The starting design is a 67-residue minibinder set against a bacterial dioxygenase.

Target sequence: MSCCRFPLAIAVKDIDEAKSFYCDFLGCEEGNSEKGWVDINFWGNELTLHIAGEDELKMTHRHHVDMAEVCVPHFGIHLSREDFDEVKRRIQSSDEYDFLDAPFLRFKDGYREQETFFIRDPSGNAVEIKTMKTPESLWDTTS

Starting design: ENLFELLMTHPKVEGFAIMFVPEYSKVVVEVHLKNGTELTFVADLRGFSEDDYEAFVRRIRRAIESH

No experimental measurements stand behind this account: structures and outcomes alike are computational predictions.

The binder's first strand pairs with target H74, G76 and H78 through backbone hydrogen bonds. Its first helix lies against target F6, L8, H63 and P73. Binder L3, F20, V27, L45, F48, Y53 and F56 surround target F6, while binder V21, Y24, K26 and V42 meet target W139. This design is the initial running best, and every replacement is made in the binder.

## Mutant 1

Are Y24E, V27L and Y53E together a gain or a loss for binding? Seemingly neither: the prediction is a wash, and they are dropped.

Binder Y24 touches target P135, E136 and W139 and hydrogen-bonds to E136. Glutamate keeps only W139 and brings like charge near E136. Binder L27 and E53 retain their predecessors' contacts, and new packing by binder F4 and I18 may offset the losses.

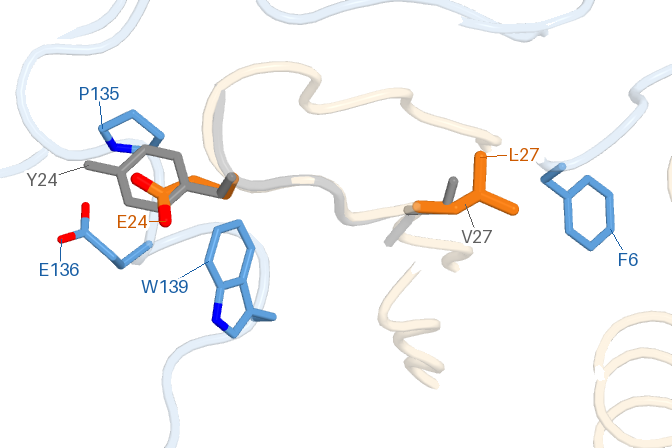
Y24E and V27L near target F6, P135, E136 and W139, with old side chains gray, new ones orange and target residues blue. Throughout, dashed lines are the polar contacts of just the one model drawn; the text goes by what most predictions agree on, which may be fewer bonds.

## Mutant 2

Do E14K and V27A raise, lower or preserve binding? They are predicted to preserve it, so the running best stands.

Binder E14 only grazes target V70 and C71, while lysine gains a backbone hydrogen bond with target R62. Alanine at 27 still reaches target F6, and binder I18 and A43 join it, perhaps filling the vacated space.

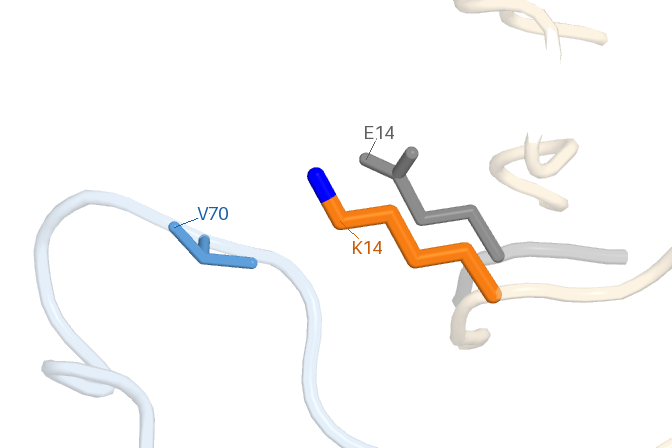
E14K beside target V70.

## Mutant 3

How should the mutant with E5L and M8L rank against the running best? Above it in predicted binding, so both replacements carry forward.

Binder E5 has no stable contact, whereas leucine rests against target E56. At binder position 8, leucine keeps target P73 and trades H63 for M59. Binder F20 also gains target F42. More nonpolar contact with the target's helix plausibly helps, though neither leucine can be credited alone.

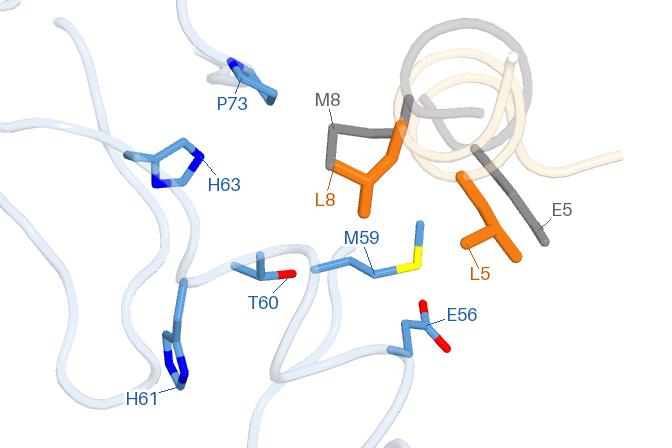
M8L and E5L near target E56, M59, H63 and P73.

## Mutant 4

Do V27A and H32E improve binding? No, predicted binding is on a par, and neither is kept.

Alanine again holds target F6, joined by binder I18 and A43. Glutamate at 32 loses most of histidine's contact with target C71, which suggests that this contact contributes little.

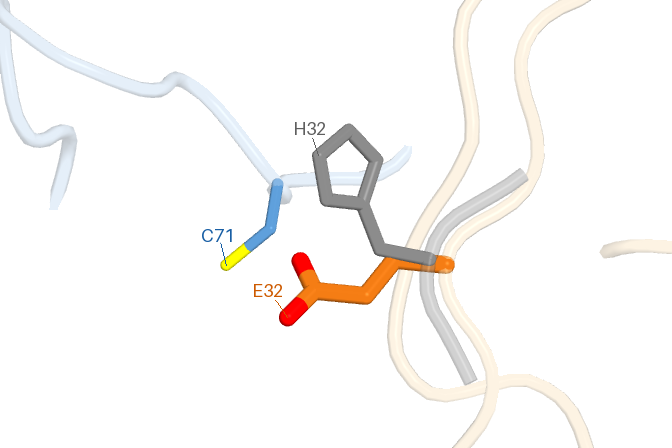
H32E beside target C71.

## Mutant 5

Is the pair M19N and E23Q a gain or a loss? The computed result is a wash, leaving the running best unchanged.

Binder M19 lies across target G76, I77 and E128. Asparagine touches G76 and H78 and hydrogen-bonds to E128 and the G76 backbone, so polar bonds may substitute for lost packing. Glutamine at 23 gives up glutamate's hydrogen bond to target H78.

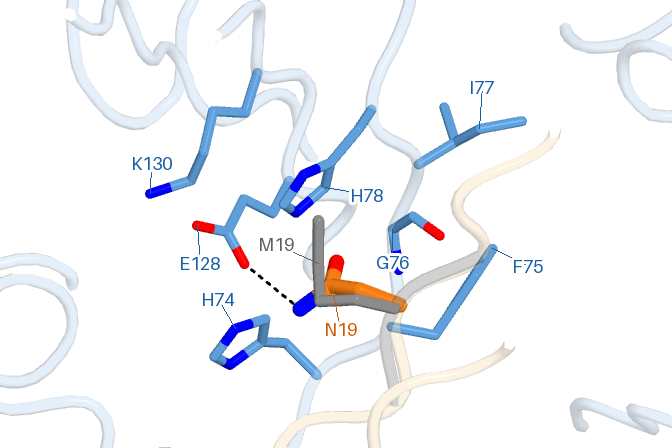
M19N near target G76, I77, H78 and E128.

## Mutant 6

What do F4H, G15P and I18T do to binding? They are predicted to lower it sharply and are discarded.

The mutant has no reliable placement, so only the old contacts offer clues. Binder F4 sits against target L8, I10, H74 and F75, a largely nonpolar patch less suited to histidine. Proline at 15 may distort the pairing strand, and threonine makes position 18 more polar. Any could be responsible.

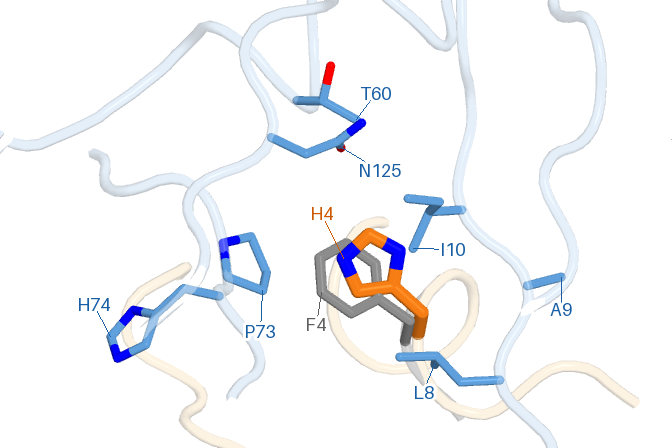
F4H near target L8, I10 and H74.

## Mutant 7

Where does the mutant with E1S, F4Y and Y53F rank? Above the running best in predicted binding, and all three carry forward.

Neither residue at binder position 1 holds a contact. Tyrosine at 4 keeps target L8, I10, H74 and F75, and phenylalanine at 53 keeps target F6 and P7. Binder A43 gains target F6, but such similar contacts leave the improvement largely unexplained.

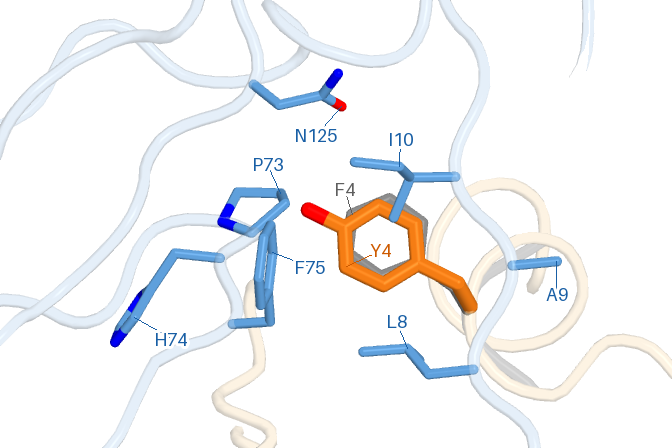
F4Y near target L8, I10, H74 and F75.

## Mutant 8

Is binding improved by H10E and G15L? No, it is modelled as on a par, and both are set aside.

Binder position 10 stays out of steady contact. Leucine at 15 packs against target C71, which glycine only brushes. Elsewhere, binder M19 gains target K130 and binder Y24 loses its hydrogen bond to target E136, changes that may cancel.

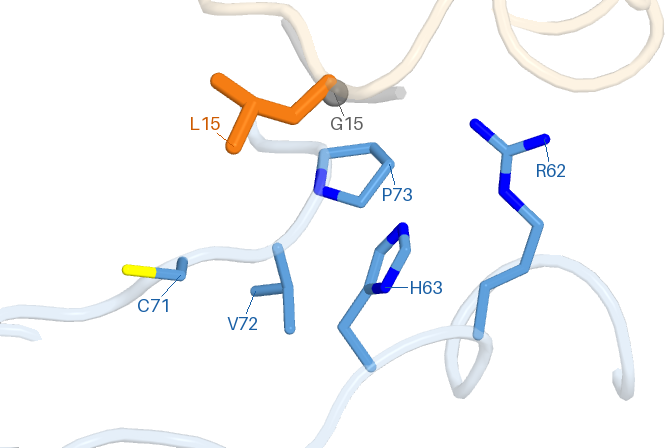
G15L near target C71, V72 and P73.

## Mutant 9

Do F16Q and F20V amount to a gain or a loss? A large predicted loss, so neither stays.

No dependable bound arrangement emerges. In the running best, binder F16 covers target P73, and binder F20 reaches target F6, L8, F42, N45 and I77. Removing both rings probably strips the paired strand of much of its nonpolar support.

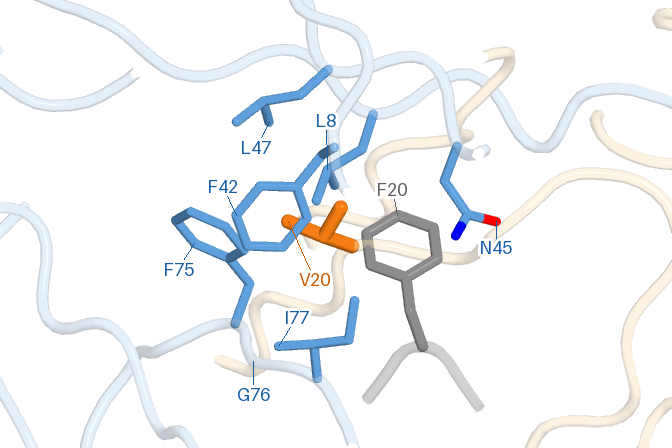
F20V, laid onto the earlier design's pose, near target L8, F42, N45 and I77.

## Mutant 10

Do F16L and F48M raise, lower or preserve binding? They lower it in the prediction and are not kept.

Leucine at 16 maintains backbone pairing with target H74 but loses P73. Methionine at 48 loses phenylalanine's contact with target F6. Flat rings may fit these surfaces better, although the two effects cannot be separated.

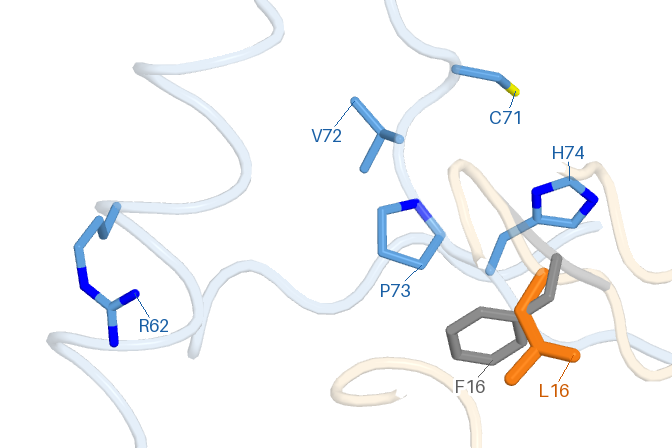
F16L near target P73 and H74.

## Mutant 11

How does the mutant with A17G and I18L rank? Above the running best in computed binding, so both carry forward.

Glycine at 17 gives up most of alanine's contact with target H74. Leucine at 18 keeps isoleucine's backbone bonds to target H74 and G76 and adds packing against F6, L8 and F75. Binder M19 also gains target H78 and K130. Leucine's different branching may suit this hydrophobic surface, though glycine could contribute too.

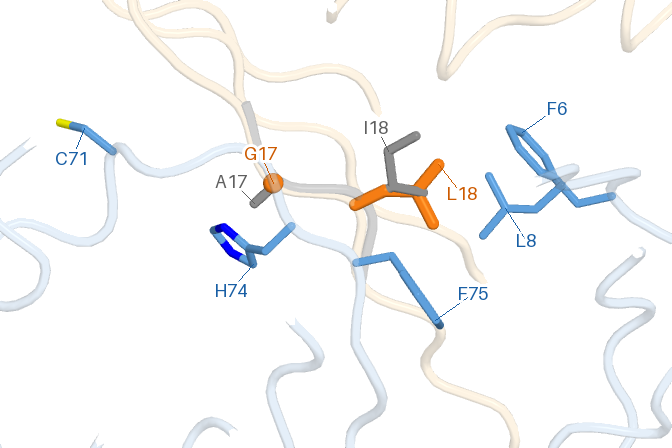
I18L and A17G near target F6, L8, H74 and F75.

## Mutant 12

Do F20W and L45E improve on the running best? No, predicted binding declines steeply, and both are dropped.

Tryptophan at 20 keeps the backbone pairing and gains target L47 and F75, but loses F6, while binder L18 loses target F75. Glutamate at 45 only skims target F6, where leucine packs. Crowding by the larger ring, or charge beside a hydrophobic cluster, could explain the decline.

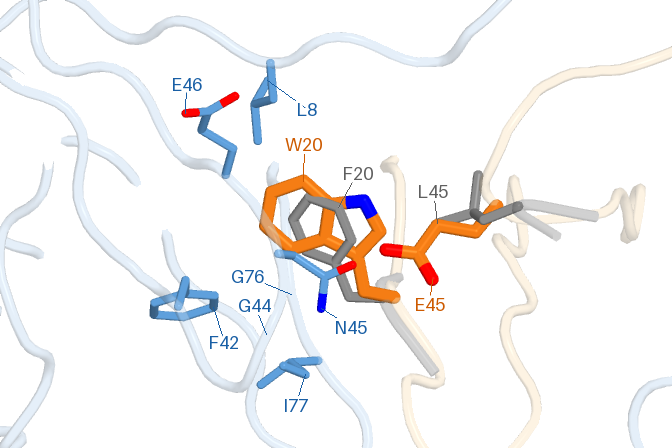
F20W and L45E near target L8, F42, G44, N45 and I77.

## Mutant 13

Is combining E14I and F53V a gain or a loss? A large computed loss, and the running best stands.

The mutant cannot be placed with confidence. Binder E14 only brushes target C71, while binder F53 covers target F6 and P7. Valine may be too short there, or ill-suited to the helix. Glutamate was tolerated at 53 in mutant 1, so ring loss alone is not a sufficient explanation, and E14I may share the blame.

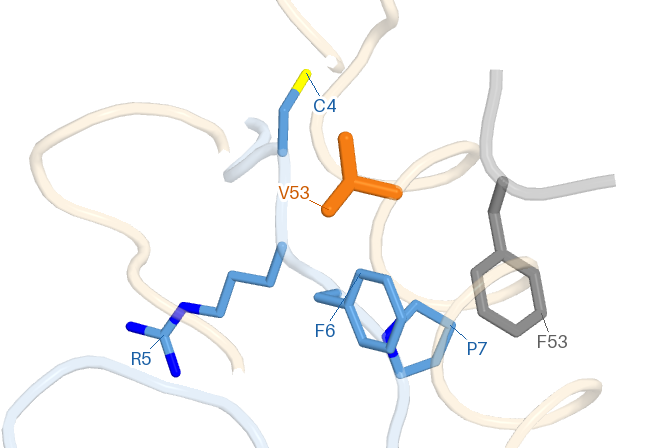
F53V, laid onto the earlier design's pose, near target F6 and P7.

## Mutant 14

How do M19Q and F48Q affect binding? They are predicted to lower it greatly and are discarded.

Glutamine at 19 hydrogen-bonds to target E128 and keeps I77, but loses methionine's contacts with G76, H78 and K130. Glutamine at 48 touches target C4 instead of F6. Since polar asparagine was tolerated at 19, losing binder F48 is a plausible cause, though it is not isolated.

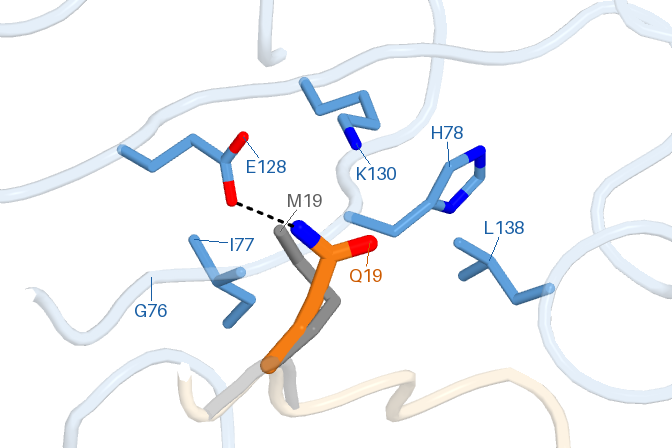
M19Q near target G76, I77, H78, E128 and K130.

## Mutant 15

Where do G17N and V21L rank as a pair? Below the running best in predicted binding, so neither is kept.

Asparagine at 17 adds hydrogen bonds to target H74 and E128, and leucine at 21 adds target L138 to valine's H78 and W139. However, binder F16 loses a backbone hydrogen bond to target H74, and binder Y24 loses target E136. The extra bulk may displace neighbors.

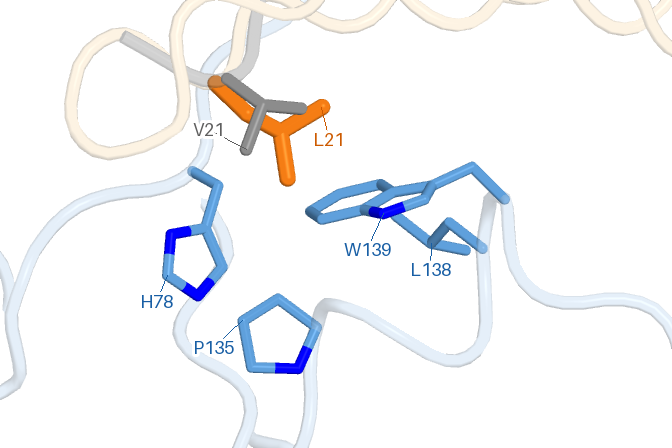
V21L near target H78, L138 and W139.

## Mutant 16

Do N2V, M19E and K26F improve binding? No, modelled binding declines, and all three are dropped.

Valine at 2 loses asparagine's faint contacts. Glutamate at 19 forms a salt bridge with target K130, but sits near the like-charged E128 and loses methionine's packing. Phenylalanine at 26 loses lysine's contact with target W139, and binder V21 and V42 lose W139 too. Repulsion and reduced packing probably outweigh the salt bridge.

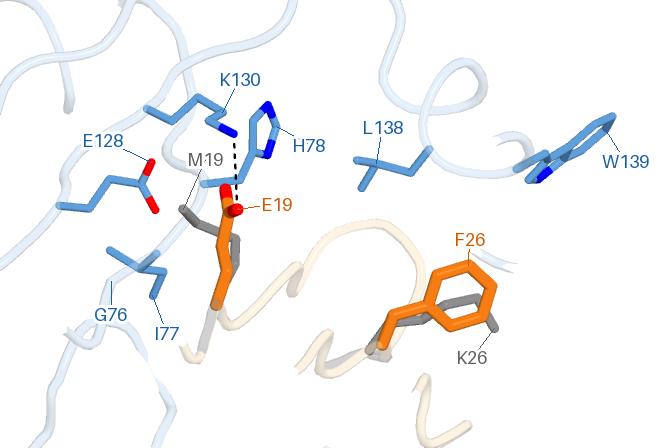
M19E and K26F near target E128, K130 and W139.

## Mutant 17

Are F16T and F56V a gain or a loss? A large predicted loss, so the running best is unchanged.

Threonine at 16 still pairs with target H74 but loses P73. Valine at 56 scarcely reaches target F6, where phenylalanine packs, and binder A43 loses F6 as well. Both shorter side chains likely leave nonpolar surface uncovered.

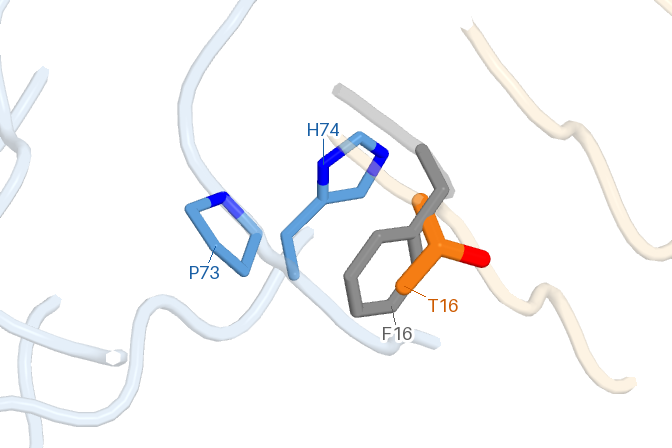
F16T near target P73 and H74.

## What this target wants

The overall best is mutant 11, carrying E1S, F4Y, E5L, M8L, A17G, I18L and Y53F. Its predicted binding is far better than the starting design's, and its modelled interface is confident.

Final design: SNLYLLLLTHPKVEGFGLMFVPEYSKVVVEVHLKNGTELTFVADLRGFSEDDFEAFVRRIRRAIESH

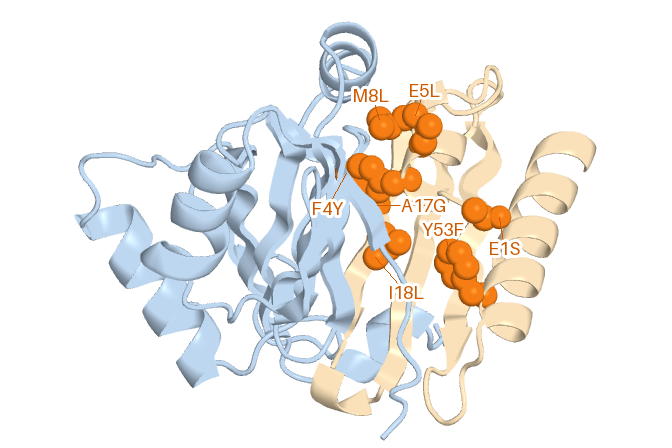
The whole final complex, with the target pale blue, the binder pale orange and side chains that differ from the start as orange spheres.

The predictions favor a binder strand paired with target H74, G76 and H78, supported by phenylalanine at 16, leucine at 18 and phenylalanine at 20. They favor an aromatic ring at binder position 4, leucines at 5 and 8 against the target's helix, and a hydrophobic enclosure of target F6 by binder L45, F48, F53 and F56. Binder M19 spans target G76 to H78 and reaches E128 and K130, while binder V21, Y24, K26 and V42 cover target W139. Binder positions 10, 27 and 32 appear more forgiving.

Because replacements came in groups, the cautions are inferences. The predictions disfavor giving up the rings at binder positions 16, 48 and 56, resizing F20, shortening 53 to valine, putting proline in the pairing strand, adding bulk at 17 and 21 together, and placing negative charge at 19 or 45.